# An antibody Fv against a Prasinovirus STAS domain

The target is a STAS domain-containing protein from an unclassified Prasinovirus, and the sequence used here may be just one domain of it. The site spans its N-terminal tail, several strands and their connecting loops, and a nearby helix.

Target sequence: MTPTQVGIKLNDTTSASELDSFFTQVWSQDKRVNIVLDATDCRRISLRRILSMKGVLDEHRHSSNKYIDHTVVLVNSRFARFILRAGLAIIKTERPVYISTPT

Starting Fv: VH: QVQLQQPGADLVRPGVSVKLSCKASGYDFKFFSMNWVKQRPGQGLEWIGMISPGKDSTRLSQKFKDKATLTVDKSSSTAYMQLSSPTSEDSAVYYCARPNVYDNALAYWGQGTLVTVSA VL: DIVLTQSPASLTVSLGQRATISCRASKSVTNNLGTQLEWYQQKPGQPPKLLIYRGSTLESGIPARFSGSGSRTDFTLTINPVEADDVATYYCQQTYSDETTFGGGTKLEIK

Binder residues carry HC for the heavy chain or LC for the light chain, and residues without a prefix belong to the target. Numbering is sequential along each chain. Every structure and every shift in binding is a computational prediction, unconfirmed by measurement. Each round mutates the parent, meaning the best design so far.

## The target's N-terminal tail and first strand

Round 1 makes HC N100E in CDR3, where the asparagine has a backbone hydrogen bond with Q5. The probable effect on binding is a large impairment. The variant has no reliably modelled complex, so there are no new contacts to inspect. A longer, charged side chain may disturb the loop where it meets the target's strand.

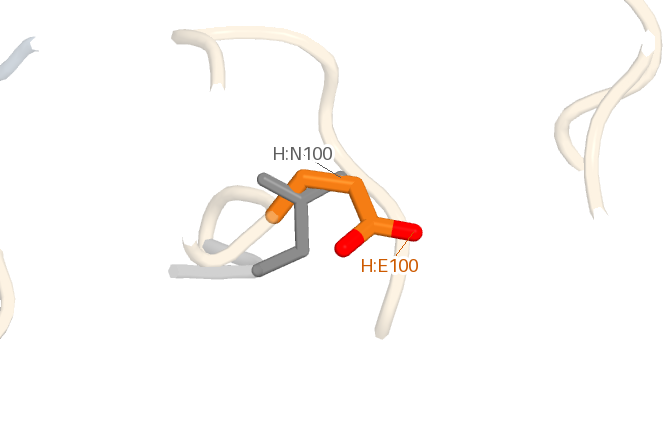
HC N100E has no target residue near enough to draw; close-ups show old side chains in gray, new ones in orange and target residues in blue. In every panel, a dashed line is a polar contact in that particular model; the text follows the consensus of the predictions, so the two can differ.

Round 2 pairs HC S57Y with HC R59G in CDR2. The serine hydrogen-bonds to T2, which the arginine only grazes. What the pair does to predicted binding is essentially nothing, and the parent stays. The tyrosine rests on P3, and the glycine makes no lasting contact. Elsewhere, HC Y102 gains packing on D38 while HC F32 leaves L74. Gains and losses may simply cancel.

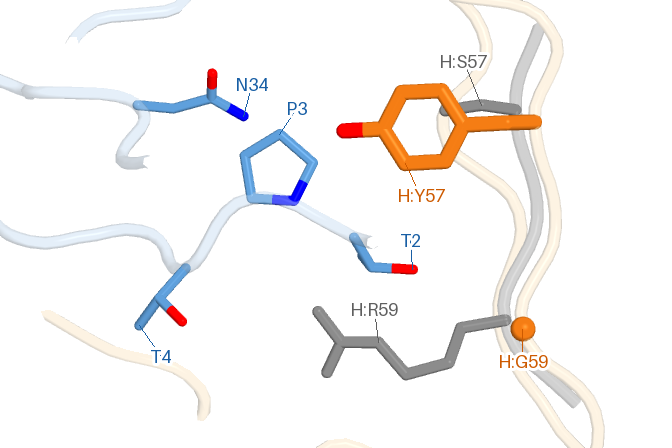
HC S57Y and HC R59G are shown with target T2, P3, T4 and N34.

Round 3 makes HC S52L, replacing a CDR2 serine that only brushes T2. The computed verdict is an improvement, and this variant becomes the parent. Leucine packs against T2. Threonine offers a methyl group as well as a hydroxyl, so a longer nonpolar neighbor probably covers surface that serine leaves open.

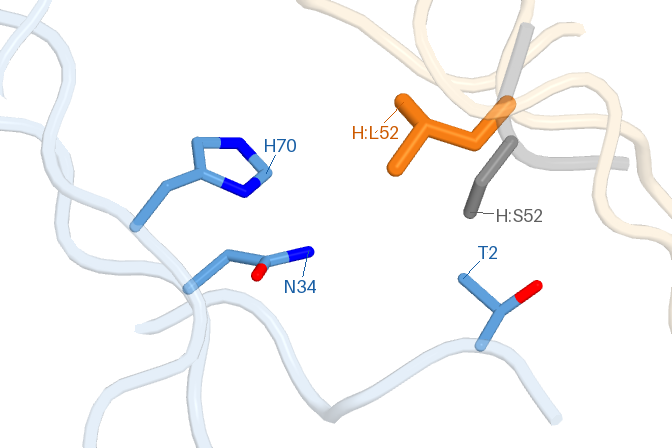
HC S52L is shown with target T2, N34 and H70.

Round 4 combines HC P99T and HC N104D in CDR3. The proline lightly touches Q5, and the asparagine has no stable contact. Predicted binding is better than the parent's, so both mutations carry forward. The threonine still only skims Q5, and the aspartate skims T4 and Q5. HC K55 gains packing on H70 and HC S57 a backbone hydrogen bond with T2, while HC D28 loses its bond to S100. The benefit may be indirect, through loop shape, and this round cannot assign it to either mutation.

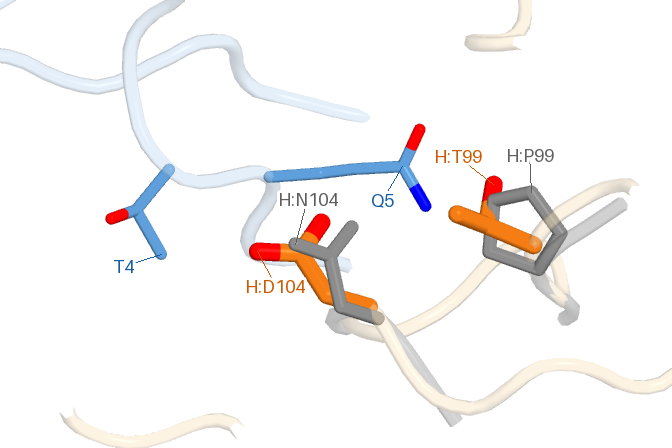
HC P99T and HC N104D are shown with target T4 and Q5.

Round 5 makes LC D98Y in CDR3, where the aspartate lies against M1. This is a probable improvement in binding, and it gives the new parent. Tyrosine keeps M1 and also reaches P3. An aromatic ring likely suits the nonpolar surfaces of methionine and proline better than a carboxylate does.

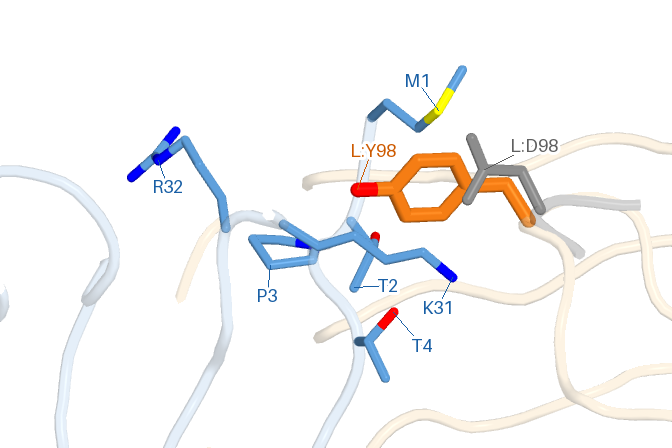
LC D98Y is shown with target M1, T2, P3, T4, K31 and R32.

## The heavy chain across the sheet and its loops

Round 6 makes HC D28Q, HC K55Y and HC T99Y together. The CDR1 aspartate has marginal contact with S100, the lysine forms a salt bridge with D69 and packs on H70, and the threonine grazes Q5. The trio is predicted to reduce binding greatly, and it is dropped. No dependable bound arrangement emerges. Tyrosine cannot replace the lysine's salt bridge, and a ring at HC 99 could crowd CDR3, but no single mutation can be blamed.

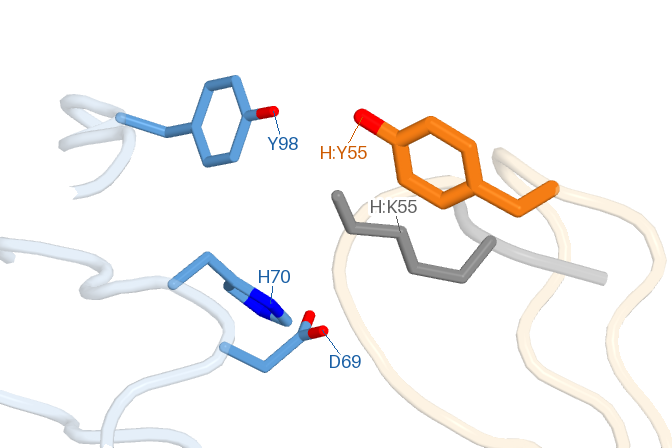
HC K55Y is shown with target D69, H70 and Y98, with the variant overlaid on the earlier design's pose.

Round 7 makes HC S33Y in CDR1, where the serine just reaches T2. The computed verdict is a setback, so the parent stays. Tyrosine packs on T2 and hydrogen-bonds to the backbone of P3. However, HC M50 and HC L52 lose their packing on T2, and HC S57 loses its backbone bond there. The ring seems to displace the tail from CDR2, so a residue can gain contacts at a greater cost to its neighbors.

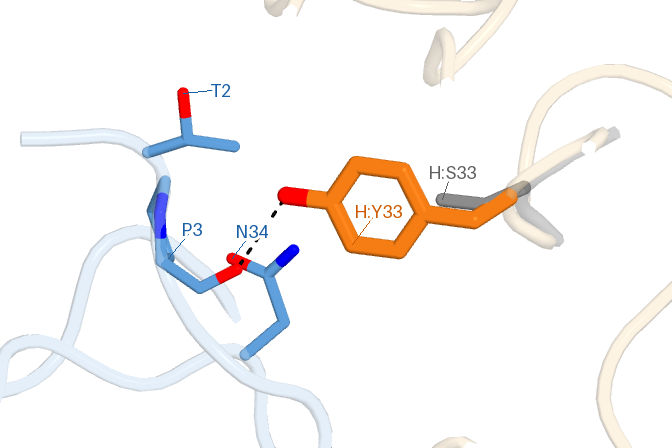
HC S33Y is shown with target T2, P3 and N34.

Round 8 brings together HC D28E, HC G54L and HC D103S. HC D28 skims S100, the glycine has no persistent contact, and HC D103 has a backbone hydrogen bond with Q5. Modelled binding is better than the parent's, and all three are kept.

The glutamate forms a salt bridge with R81, packs on S100 and hydrogen-bonds to the backbone of T101, plausibly thanks to its extra methylene. The leucine lies on the rings of H70 and Y98, and the serine preserves the backbone bond with Q5. HC T99 and HC D104 now also bond to Q5, and HC Y102 packs on D38. In exchange, HC V101 loses its bond with Q5 and HC K55 leaves H70. The credit belongs to the set as a whole.

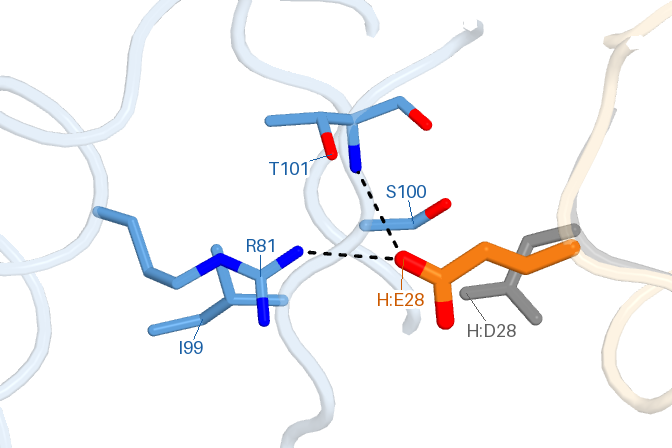
HC D28E is shown with target R81, I99, S100 and T101.

Round 9 makes HC L54N, replacing the leucine that covers H70 and Y98. The result is a probable impairment of binding, and leucine stays. Asparagine hardly reaches either ring. Among other shifts, HC K55 returns to H70 and HC T58 loses a backbone bond with T2. This aromatic patch apparently prefers a nonpolar partner to a small amide.

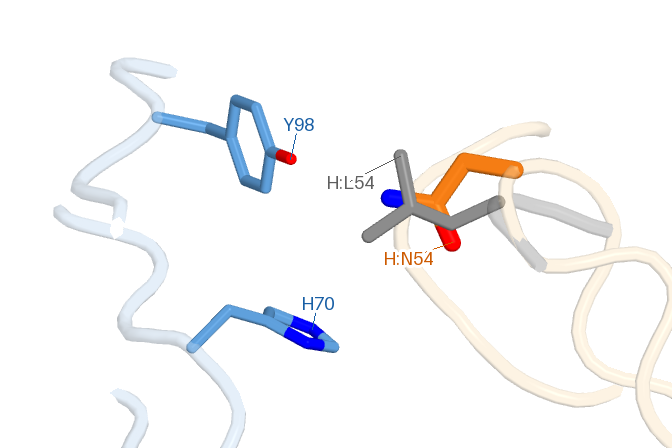
HC L54N is shown with target H70 and Y98.

## The contacts around T2 and Q5

Round 10 makes HC D104N, restoring the starting residue where aspartate now hydrogen-bonds to the backbone of Q5. The reversion is predicted to reduce binding and is not kept. Asparagine makes the same bond, and HC E28 gains one to T101. Yet HC R59 loses its bond to the P3 backbone, LC Y98 leaves P3, and LC N32 loses its backbone bond with Q25. The negative charge may help organize the surrounding loops. This suggests that the aspartate contributes in round 4, although the background differs.

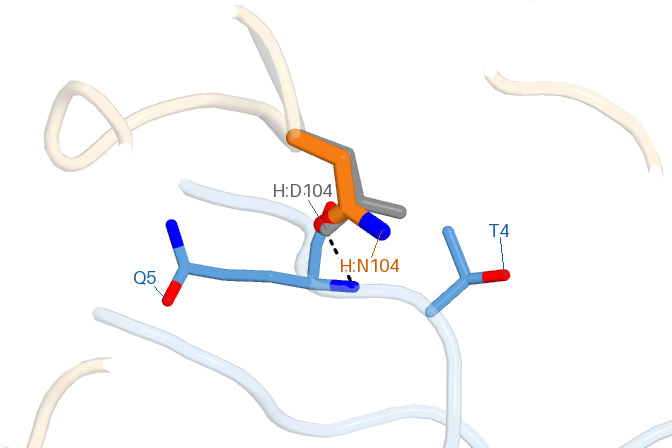
HC D104N is shown with target T4 and Q5.

Round 11 makes HC S57V, where serine bonds with T2 through both side chain and backbone. In the prediction this is a setback, and serine remains. Valine packs on T2 without either bond. HC L52 also loses T2, and HC T58 and HC R59 lose bonds with the tail. Lost polarity may not be the whole reason, since tyrosine gives up the serine's bond at no net cost in the round 2 pair. Valine's branching next to the backbone may fit this loop poorly.

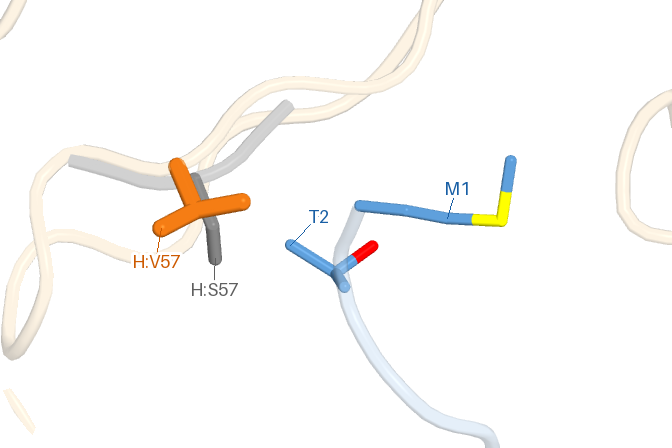
HC S57V is shown with target M1 and T2.

Round 12 makes HC F32T in CDR1, where the phenylalanine packs on L74. Expected binding is worse than the parent's, so the mutation is discarded. Threonine holds no regular contact with the target. HC E28 loses its bond to the T101 backbone, HC N100 loses its bond with Q5, and HC V101 shifts from D38 toward V36 and Q5. The ring probably both covers L74 and braces the adjacent loops.

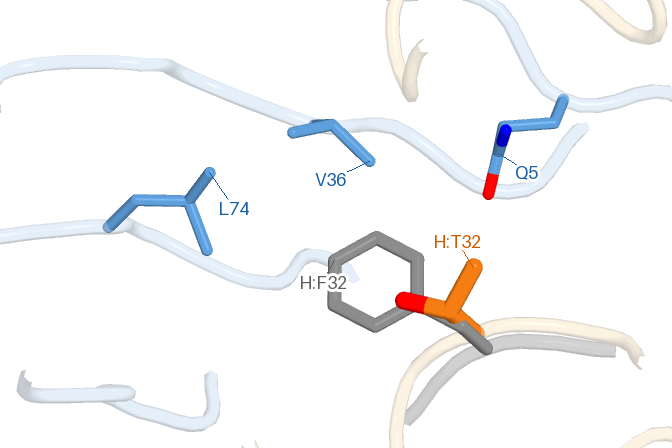
HC F32T is shown with target Q5, V36 and L74.

Round 13 makes HC S57N, again replacing the serine that bonds with T2. For binding this is a probable wash, and the parent stays. Asparagine keeps the backbone bond and trades the side-chain bond for packing on T2. Unlike valine, it appears to leave the loop's hold on the tail intact.

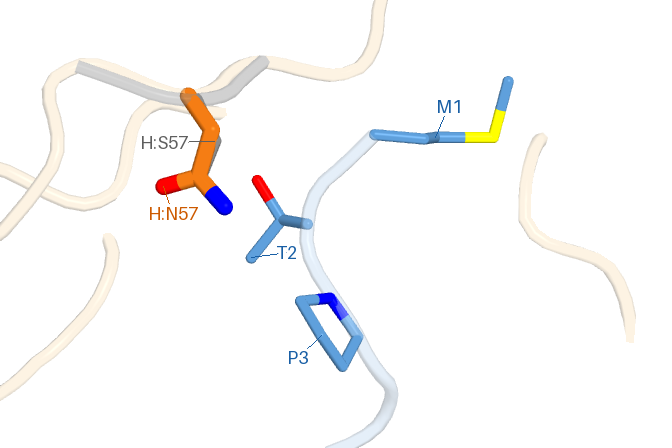
HC S57N is shown with target M1, T2 and P3.

## Polar partners at D69, Q29 and Q5

Round 14 combines HC K55R with HC D104N. The lysine pairs with D69 while sitting near the like-charged R95, and the aspartate bonds to the Q5 backbone. The pair lowers predicted binding and is dropped. Both new residues reproduce the old interactions, but HC T58, HC R59 and LC Y98 lose contacts with T2 or P3. HC D104N alone causes similar losses at P3, so it could account for the result without any harm from arginine.

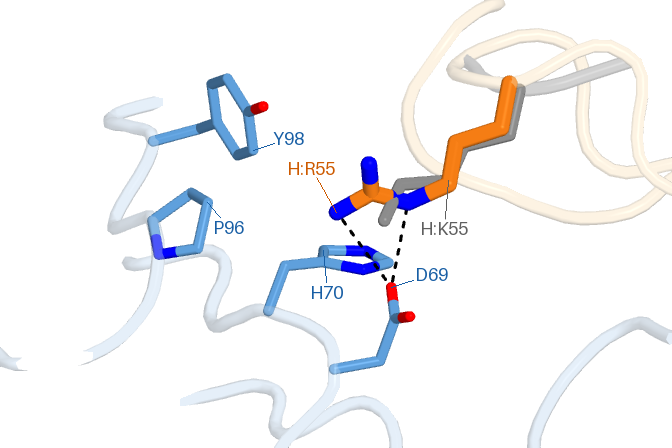
HC K55R is shown with target D69, H70, P96 and Y98.

Round 15 makes LC N31H in CDR1, where the asparagine hydrogen-bonds to Q29 on the helix. The computed verdict is a neutral change, leaving the parent in place. Histidine keeps the bond and adds packing on Q29, while LC N32 loses its backbone bond with Q25. Either polar side chain seems able to partner this glutamine.

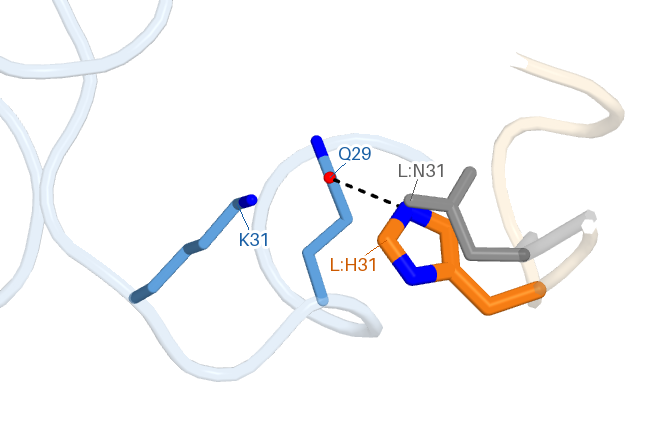
LC N31H is shown with target Q29 and K31.

Round 16 pairs HC G26Y with HC S103T. The CDR1 glycine grazes the target's T103, and the serine has a backbone bond with Q5. Predicted binding is on par with the parent's, and neither mutation is kept. Both new residues make the same contacts as before, and HC V101 regains a backbone bond with Q5. The tyrosine is probably too peripheral to matter, and a backbone bond can survive a modest side-chain swap.

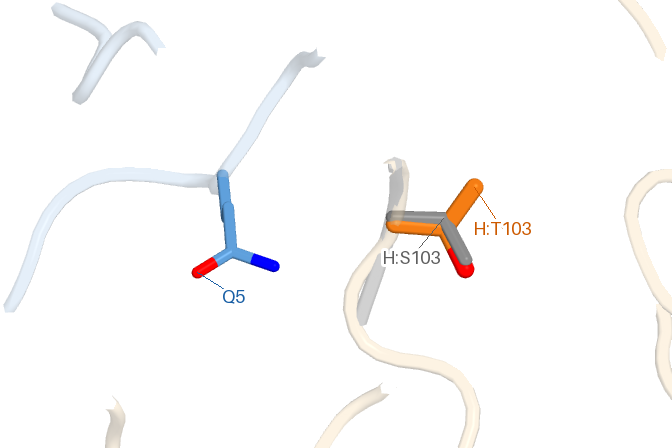
HC S103T is shown with target Q5.

## The whole interface

The best design is the one from round 8. It carries HC D28E, HC S52L, HC G54L, HC P99T, HC D103S, HC N104D and LC D98Y. It is predicted to bind far better than the starting Fv, and its interface is modelled with confidence.

Best design: VH: QVQLQQPGADLVRPGVSVKLSCKASGYEFKFFSMNWVKQRPGQGLEWIGMILPLKDSTRLSQKFKDKATLTVDKSSSTAYMQLSSPTSEDSAVYYCARTNVYSDALAYWGQGTLVTVSA VL: DIVLTQSPASLTVSLGQRATISCRASKSVTNNLGTQLEWYQQKPGQPPKLLIYRGSTLESGIPARFSGSGSRTDFTLTINPVEADDVATYYCQQTYSYETTFGGGTKLEIK

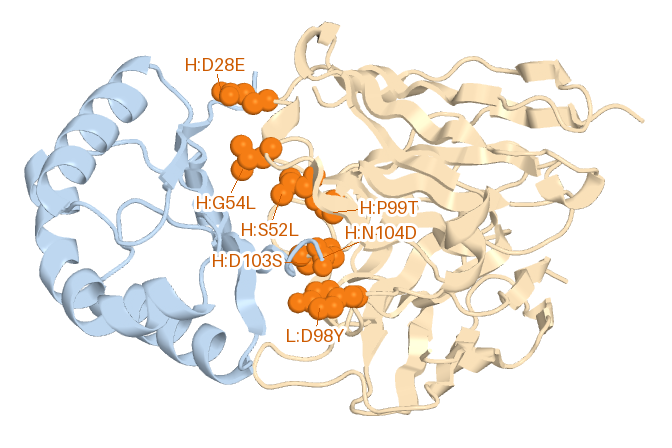
The final complex has the target in pale blue, the binder in pale orange, and side chains that differ from the start as orange spheres.

The predictions favor a binder that cradles the target's tail. That means leucine at HC 52 against T2, tyrosine at LC 98 over M1 and P3, a small residue at HC 33, and serine or asparagine at HC 57. Along the first strand, they favor an HC CDR3 that hydrogen-bonds with Q5, retaining asparagine at HC 100 and aspartate at HC 104. HC Y102, never varied, extends this contact across G7, I8, K9 and D38.

On the sheet, the models favor nonpolar cover, with HC F32 on L74 and HC L54 on H70 and Y98, alongside the unchanged HC F31. HC E28 and HC K55 supply charges opposite to R81 and D69, though neither is tested alone. At the helix, LC L33 provides packing and LC 31 accepts asparagine or histidine.

The predictions argue against glutamate at HC 100, tyrosine at HC 33, valine at HC 57, asparagine at HC 104, and small polar residues at HC 32 or HC 54. The combination of HC D28Q, HC K55Y and HC T99Y is also disfavored, as is a new contact that costs neighboring residues their hold on the target's tail.